The target is ribosomal protein S7 from Prototheca zopfii.

Target sequence: MEHVNQNKINLLEIQQIKNKMNPAVLTLNKFINLIMIDGKKTKAIKLFNDALTLLQKRVQLEMQNEKNKNISKSKDVLHIVFQAISNVTPCLEVRKVRRAGTTYLVPAMVSDTRGRGQGIRWIIEAARERRKNKSLSFAQCLAEELYLAANKQGKAREKRKELHNVALANRAFARYRWW

Starting minibinder sequence: DEDDEEEDRGLRQFLKRIIRSFLREVEASAGGDDEARREVRIEIIRAMKDLFPSFSKEEIVEALNEVEQELEEEQ

Predicted starting complex, target first:
């Protein structure tokens, strides 16, 4: 009895780890693919990794300020990236639907996969817009936008709020959803 | 070629960063269970081969061993 229970616990722990690994890899790959220009995946990986290094340094500087004791000294930077994505992932989407010559803004719940993709796109777009100051690399801009998103701030978070406001304002048209 | 070597170093650094993240999750979830560690090690290698198809299995295993040693030294 106890031997059987221990084996079941080990199998569940292994399955939970596997369940976390696949979504994490898919999310990272999506991020890299959305950064990528002209199929240059290795360059996109380098840019992303450079941004992670800068993000790690940014978080470490904040931890020297003892006011933020919620952040672990050995905190994994990838956990911060996933938190940033989660904080800017929308719950709603809006699509244009044409009926009888009229175009409506139709709100709906968004799938987790589509929502995460939109959140990632907003972070990357915010970083590209920030880079227009010319003195900053893309990696620097991406690190800052990830940091802001992890703290529920920044342009990507604002985009999420704007989308939700539009969706809620148009809730009467939810009945036109076809997808 | 110094540019190619810098890119390879950057890719390997990223590979190790991801491996480290997964291994820390394993330590938090499974503790010292050797069978669980072996099973997850196999899955990490598969996942890293999918994410980094340009790395051989042997290169991924080498990076995994390095990270395991680095984490043990932190304890």
């Amino acid at each position: 009895m106890e031997h059987v229970n221990q084996n079941k616990i080990n199998l569940l722990e292994i399955q939970q780890i596997k369940n976390k690994m696949n979504p994490a890899v898919l999310t990272l790959n999506k991020f890299i693919n959305l950064i990528m220009i002209d199929g240059k995946k290795t360059k996109a990986i380098k840019l992303f990794n450079d941004a992670l290094t800068l993000l790690q340094k940014r978080v470490q500087l904040e931890m020297q300020n003892e006011k933020n004791k919620n952040i672990s000294k050995s905190k994994d930077v990838l956990h911060i990236v996933f938190q940033a994505i989660s904080n800017v992932t929308p719950c709603l989407e809006v699509r244009k639907v044409r009926r009888a010559g009229t175009t409506y803004l139709v709100p709906a719940m968004v799938s987790d996969t589509r929502g995460r993709g939109q959140g990632i796109r907003w972070i990357i777009e915010a970083a590209r817009e920030r880079r227009k100051n010319k003195s900053l690399s893309f990696a620097q801009c991406l690190a800052e936008e990830l940091y802001l998103a992890a703290n529920k701030q920044g342009k990507a978070r604002e985009k999420r709020k704007e989308l939700h406001n539009v969706a809620l304002a148009n809730r009467a048209f939810a009945r036109y959803r076809w997808w | 070629d110094e540019d190619d070597e810098e890119e390879d170093r950057g890719l390997r650094q990223f590979l190790k960063r991801i491996i480290r993240s997964f291994l820390r999750e394993v330590e938090a979830s499974a503790g010292g269970d050797d069978e669980a560690r072996r099973e997850v090690r196999i899955e990490i290698i598969r996942a890293m081969k999918d994410l980094f198809p340009s790395f051989s299995k042997e290169e991924i295993v080498e990076a995994l061993n390095e990270v395991e040693q680095e984490l043990e030294e932190e304890q």

All structures and binding outcomes described here are computed predictions, not measurements.

## Design 1: S29K

The prediction for S29K is probably no real difference in affinity. Binder Ser29, in helix 1, only grazes target Glu13 and Ile17. Lysine puts a positive charge near target Lys20, apparently at little cost. The starting design remains the running best.

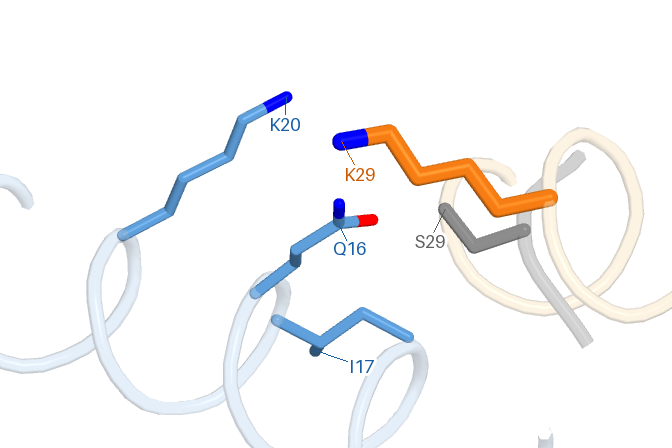
S29K near target Gln16, Ile17 and Lys20, with the old side chain gray, the new one orange and target residues blue. The close-ups each come from a single predicted structure, whose polar contacts are dashed; some don't hold up in repeat predictions, and the text doesn't count them.

## Design 2: L11M

The L11M variant is predicted to bind about the same. Leucine and methionine both rest against target Thr42 and Ile45, suggesting that either hydrophobic side chain serves. A new contact between binder Phe52 and target Ile45 brings no evident benefit, and Leu11 stays.

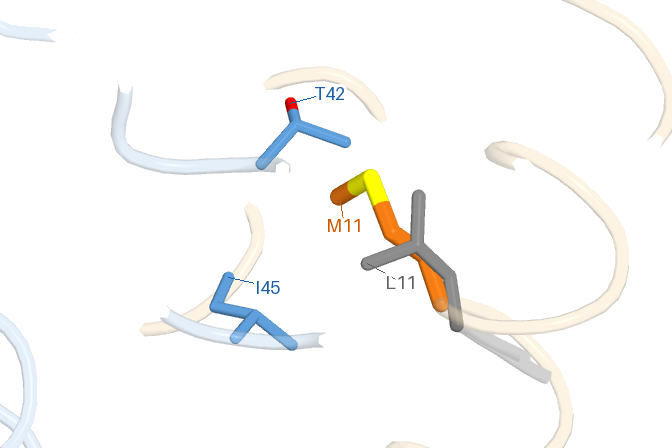
L11M beside target Thr42 and Ile45.

## Design 3: D33N

After D33N, the binder is expected to bind as before. Asp33, in a binder loop, brushes target Asn10, whereas the neutral asparagine settles against it. This fuller contact seems to matter little, and the edit is dropped.

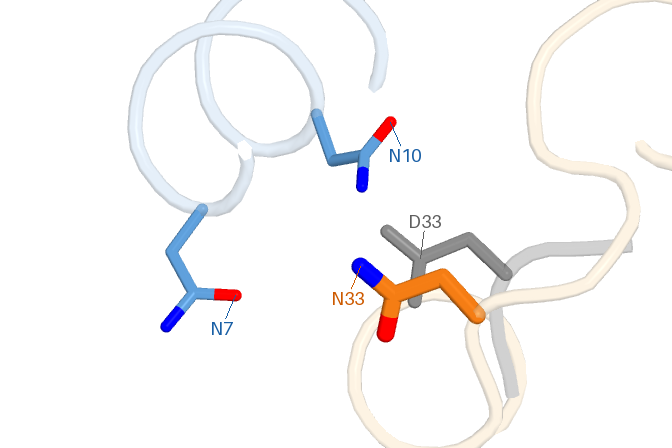
D33N with target Asn7 and Asn10.

## Design 4: I18Q

I18Q is expected to weaken the complex greatly. Binder Ile18 nestles against target Leu28 and Leu78, but with glutamine the binder cannot be placed reliably. A likely reason is that a polar amide gives up water on burial and finds no hydrogen-bond partner among leucine side chains. Ile18 is retained.

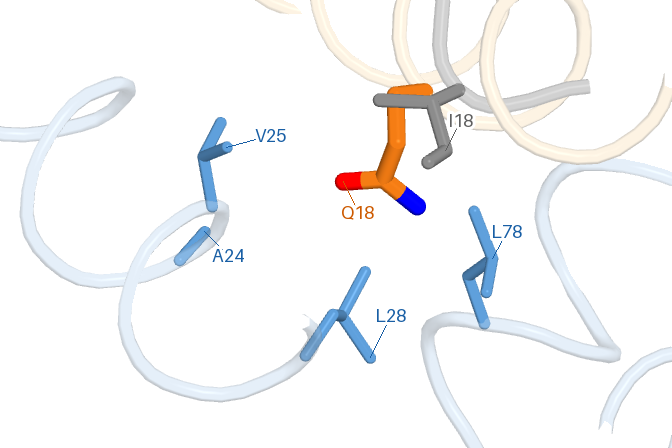
I18Q among target Ala24, Val25, Leu28 and Leu78.

## Design 5: R17Q

For R17Q, the computed result is a probable loss in affinity. Binder Arg17 hydrogen-bonds to target Thr53 and Asn49, including the latter's backbone, and lies against target Leu52 and Leu78. Glutamine leaves the binding arrangement uncertain, perhaps because it is too short to cross the leucines and still reach the polar partners. Arg17 stays.

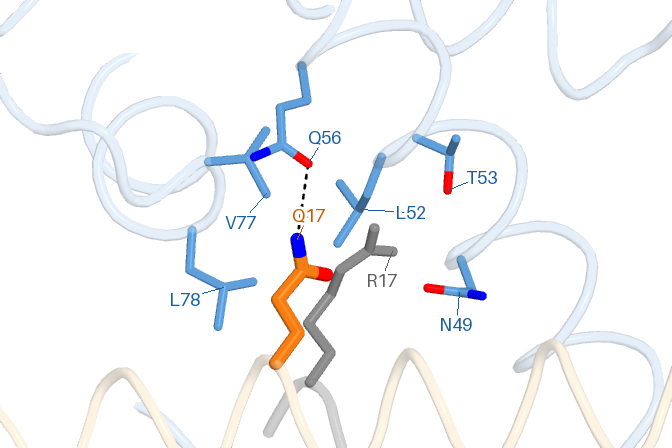
R17Q with target Asn49, Leu52, Thr53, Gln56, Val77 and Leu78.

## Design 6: D33T

The D33T variant is modelled as binding about as well as the running best. Aspartate's glancing touch on target Asn10 gives way to no persistent contact. Together with D33N, this suggests that the loop position contributes little. Asp33 is kept.

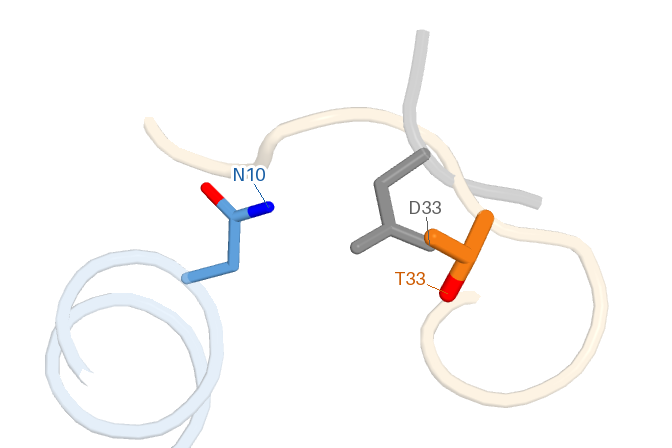
D33T near target Asn10.

## Design 7: E7Q

After E7Q, predicted binding is essentially unchanged. Binder Glu7 just reaches target Thr42, and glutamine leans on it more fully. Neither that contact nor the removal of the charge appears important, so Glu7 remains.

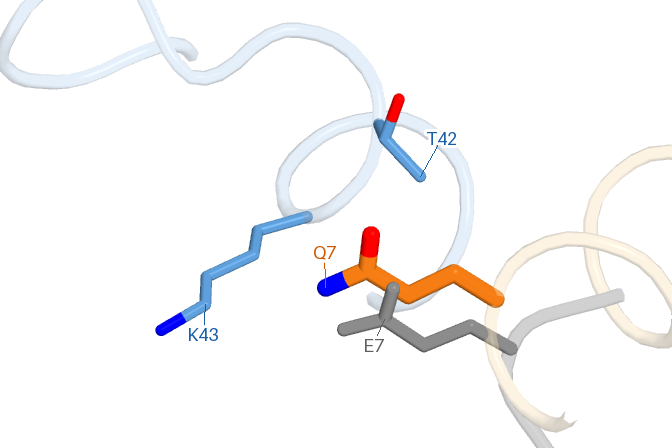
E7Q beside target Thr42 and Lys43.

## Design 8: R24T

R24T is expected to leave the strength of the complex unchanged. Neither arginine nor threonine at binder position 24 makes lasting contact with the target, which plausibly explains the indifference. The edit is set aside.

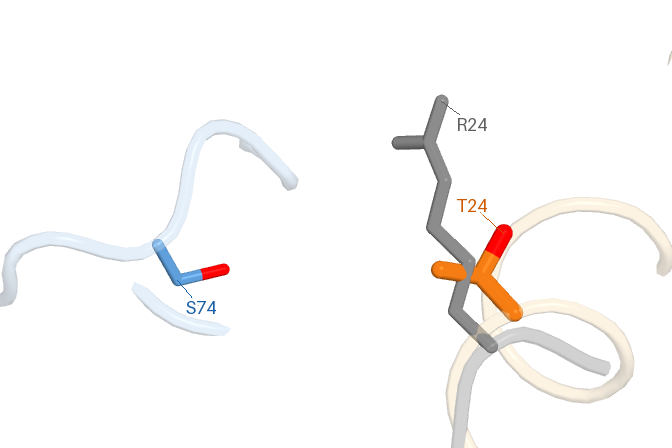
R24T with target Ser74.

## Design 9: S21F

The prediction for S21F is a probable gain in affinity. Binder Ser21 hydrogen-bonds to target Asp76. Phenylalanine gives up that bond but spreads across target Asp76, Leu78, His79 and Phe82, while binder Arg24 gains a salt bridge to Asp76. Covering this partly hydrophobic, aromatic patch is presumably worth more than a hydrogen bond that water can also supply. The S21F design becomes the running best.

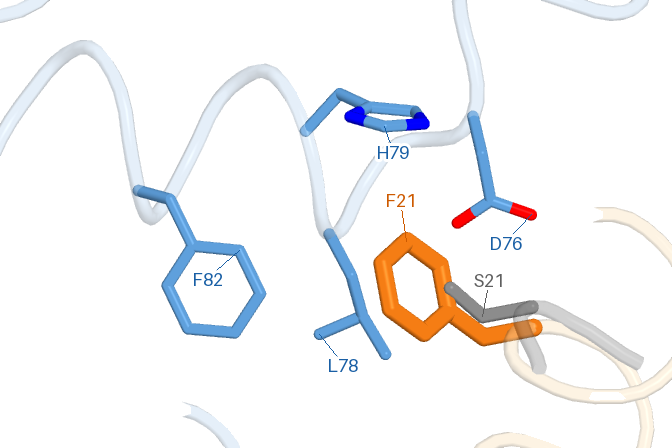
S21F with target Asp76, Leu78, His79 and Phe82.

## Design 10: R17M

The R17M variant is predicted to bind far worse. In the running best, binder Arg17 hydrogen-bonds to target Asn49 and Thr53 and rests on Leu52. With methionine, no dependable bound structure emerges. Methionine can mimic arginine's nonpolar stalk but cannot donate those bonds. Taken with R17Q, this suggests a need for both reach and a polar tip, and Arg17 is retained.

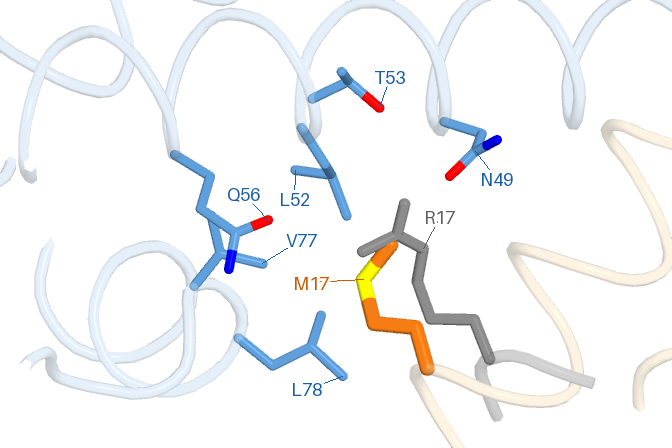
R17M with target Asn49, Leu52, Thr53, Gln56, Val77 and Leu78.

## Design 11: R24L

After R24L, the binder is expected to hold on much as before. Leucine forfeits the salt bridge to target Asp76 without a stable replacement, and binder Asp33 loses a hydrogen bond to target Asn10. The bridge thus looks dispensable, pointing to the ring itself as the source of the S21F gain. The edit is not carried forward.

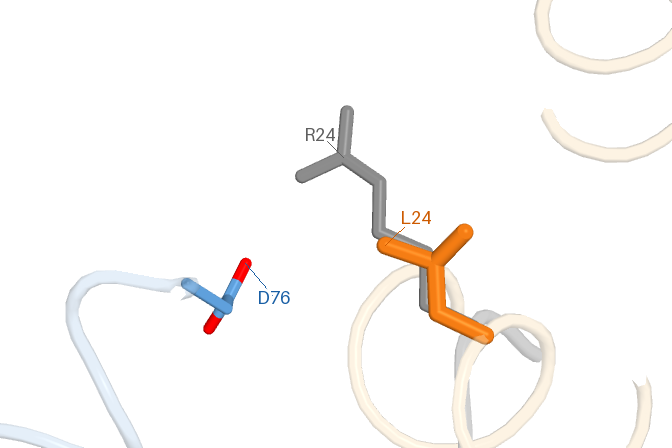
R24L near target Asp76.

## Design 12: E7T

E7T is expected to leave the complex about as stable. Binder Glu7 now sits against target Thr42, and the shorter, neutral threonine does likewise. The contact apparently requires neither length nor charge, and Glu7 stays.

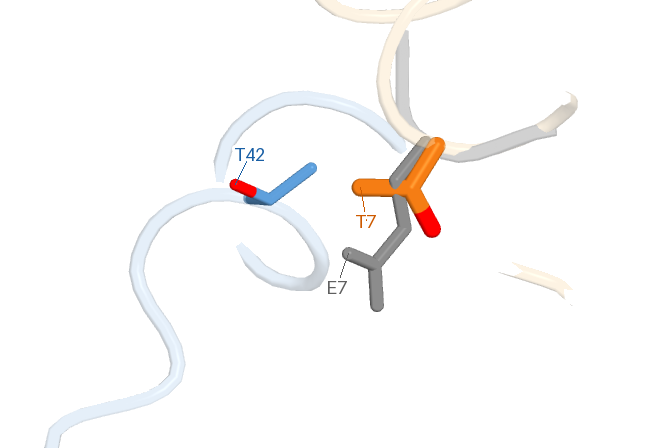
E7T beside target Thr42.

## Design 13: G10A

For G10A, the computed result is a large gain in affinity. Binder Gly10 scarcely meets target Asn49, whereas alanine sets its methyl group against target Lys46. Nearby, binder Gln13 gains a hydrogen bond to target Asn49, and binder Phe14 recovers a contact with target Leu52 seen in the starting design. Alanine favors helices much more than glycine does, so it may steady helix 1 while filling a small gap. G10A joins S21F in the running best.

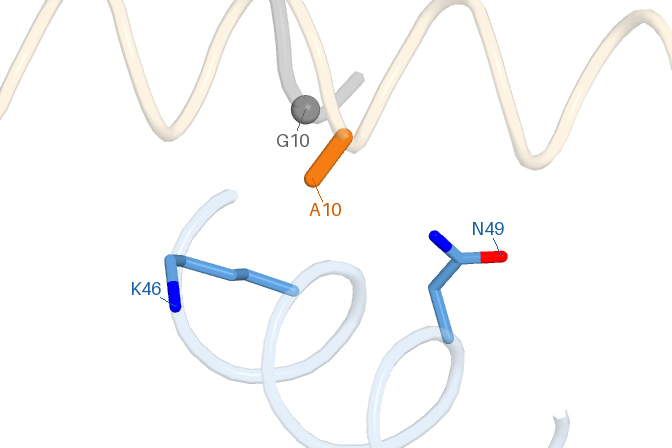
G10A with target Lys46 and Asn49.

## Design 14: F22N

The F22N variant is modelled as binding far worse. Binder Phe22 covers target Met21, Ala24 and Val25, and with asparagine the binder's placement becomes uncertain. A small polar amide probably cannot replace a broad ring on this hydrophobic surface, echoing I18Q. Phe22 is kept.

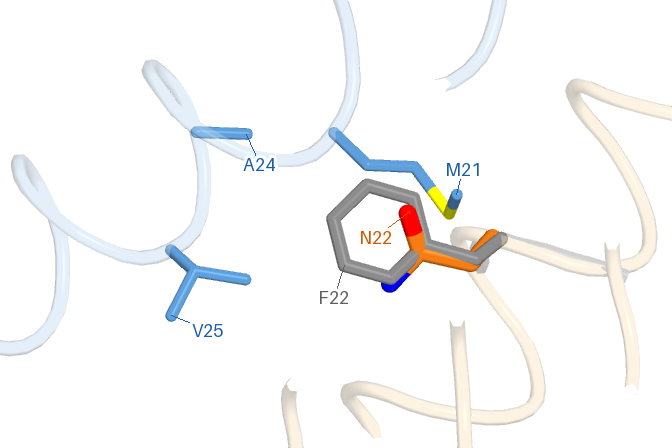
F22N with target Met21, Ala24 and Val25.

## Design 15: E7L

After E7L, predicted binding stays about level. Binder Glu7 contacts target Thr42, and leucine extends this to Lys43 and Lys46. Added contact need not help, perhaps because flexible lysines offer leucine no firm hydrophobic pocket. The edit is dropped.

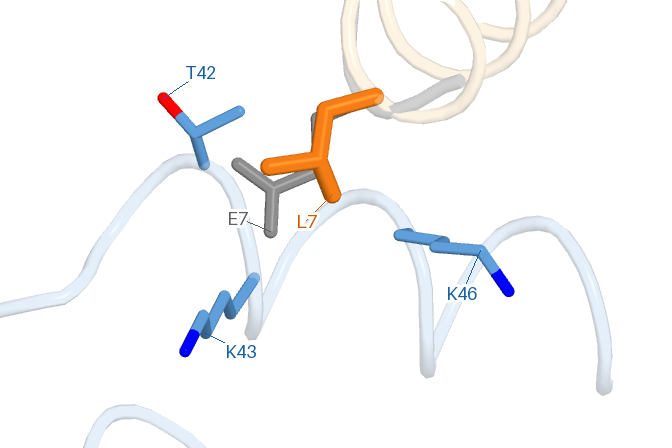
E7L beside target Thr42, Lys43 and Lys46.

## Design 16: A10H

A10H is expected to weaken the complex. Histidine touches target Lys46 as alanine does, but binder Glu6, Phe14 and Phe22 lose contact with target Lys46, Leu52 and Val25, respectively. Losses spread so far along helix 1 suggest that the bulkier ring shifts how the helix sits. Ala10 remains.

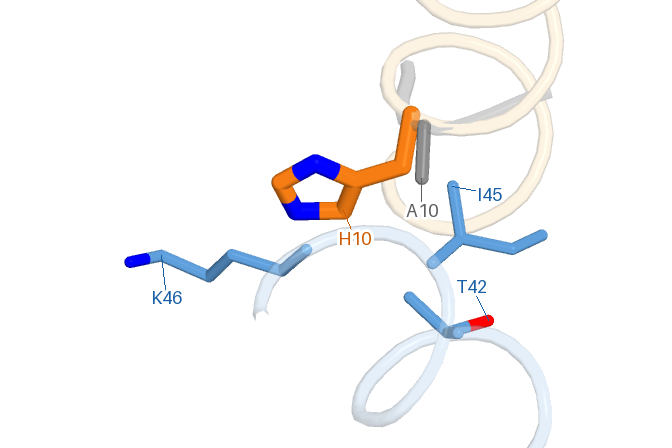
A10H with target Thr42, Ile45 and Lys46, the old binder superimposed on the new pose.

## Design 17: R24Q

The prediction for R24Q is probably no real change in affinity. Binder Arg24's salt bridge with target Asp76 dwindles to a faint touch. As with R24L, the loss seems harmless, possibly because water solvates the separated groups about as well. The running best stands.

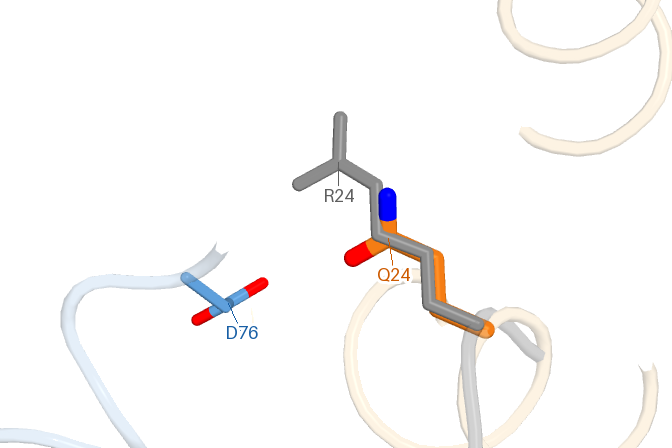
R24Q near target Asp76.

## The final design

The overall best is S21F+G10A, which has a confidently modelled interface and is predicted to bind far better than the starting design.

Final sequence: DEDDEEEDRALRQFLKRIIRFFLREVEASAGGDDEARREVRIEIIRAMKDLFPSFSKEEIVEALNEVEQELEEEQ

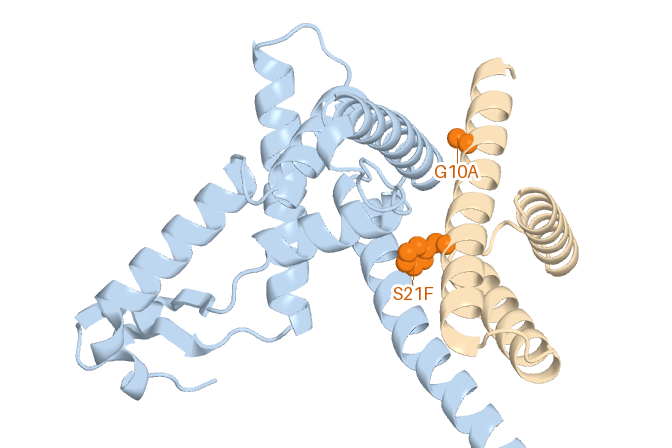
The final complex, with the target pale blue, the binder pale orange and the side chains changed by S21F+G10A as orange spheres.

The predictions favor a hydrophobic face on binder helix 1, with an aliphatic Ile18 against target Leu28, an aromatic Phe22 over target Met21, Ala24 and Val25, and another ring at position 21 against target Leu78, His79 and Phe82. Beside this face, they favor the long hydrogen-bond donor Arg17 for target Asn49 and Thr53, and a small, helix-forming alanine at position 10. Binder Phe14 and the helix 2 residues Val40, Ile44, Ala47 and Leu51 add nonpolar packing in the model, although no edit tests them.

The predictions disfavor polar amides at binder positions 18 and 22, glutamine or methionine at 17, and glycine or the bulkier histidine at 10. Positions 7, 11, 24, 29 and 33 tolerate the edits tried but gain no predicted affinity from them.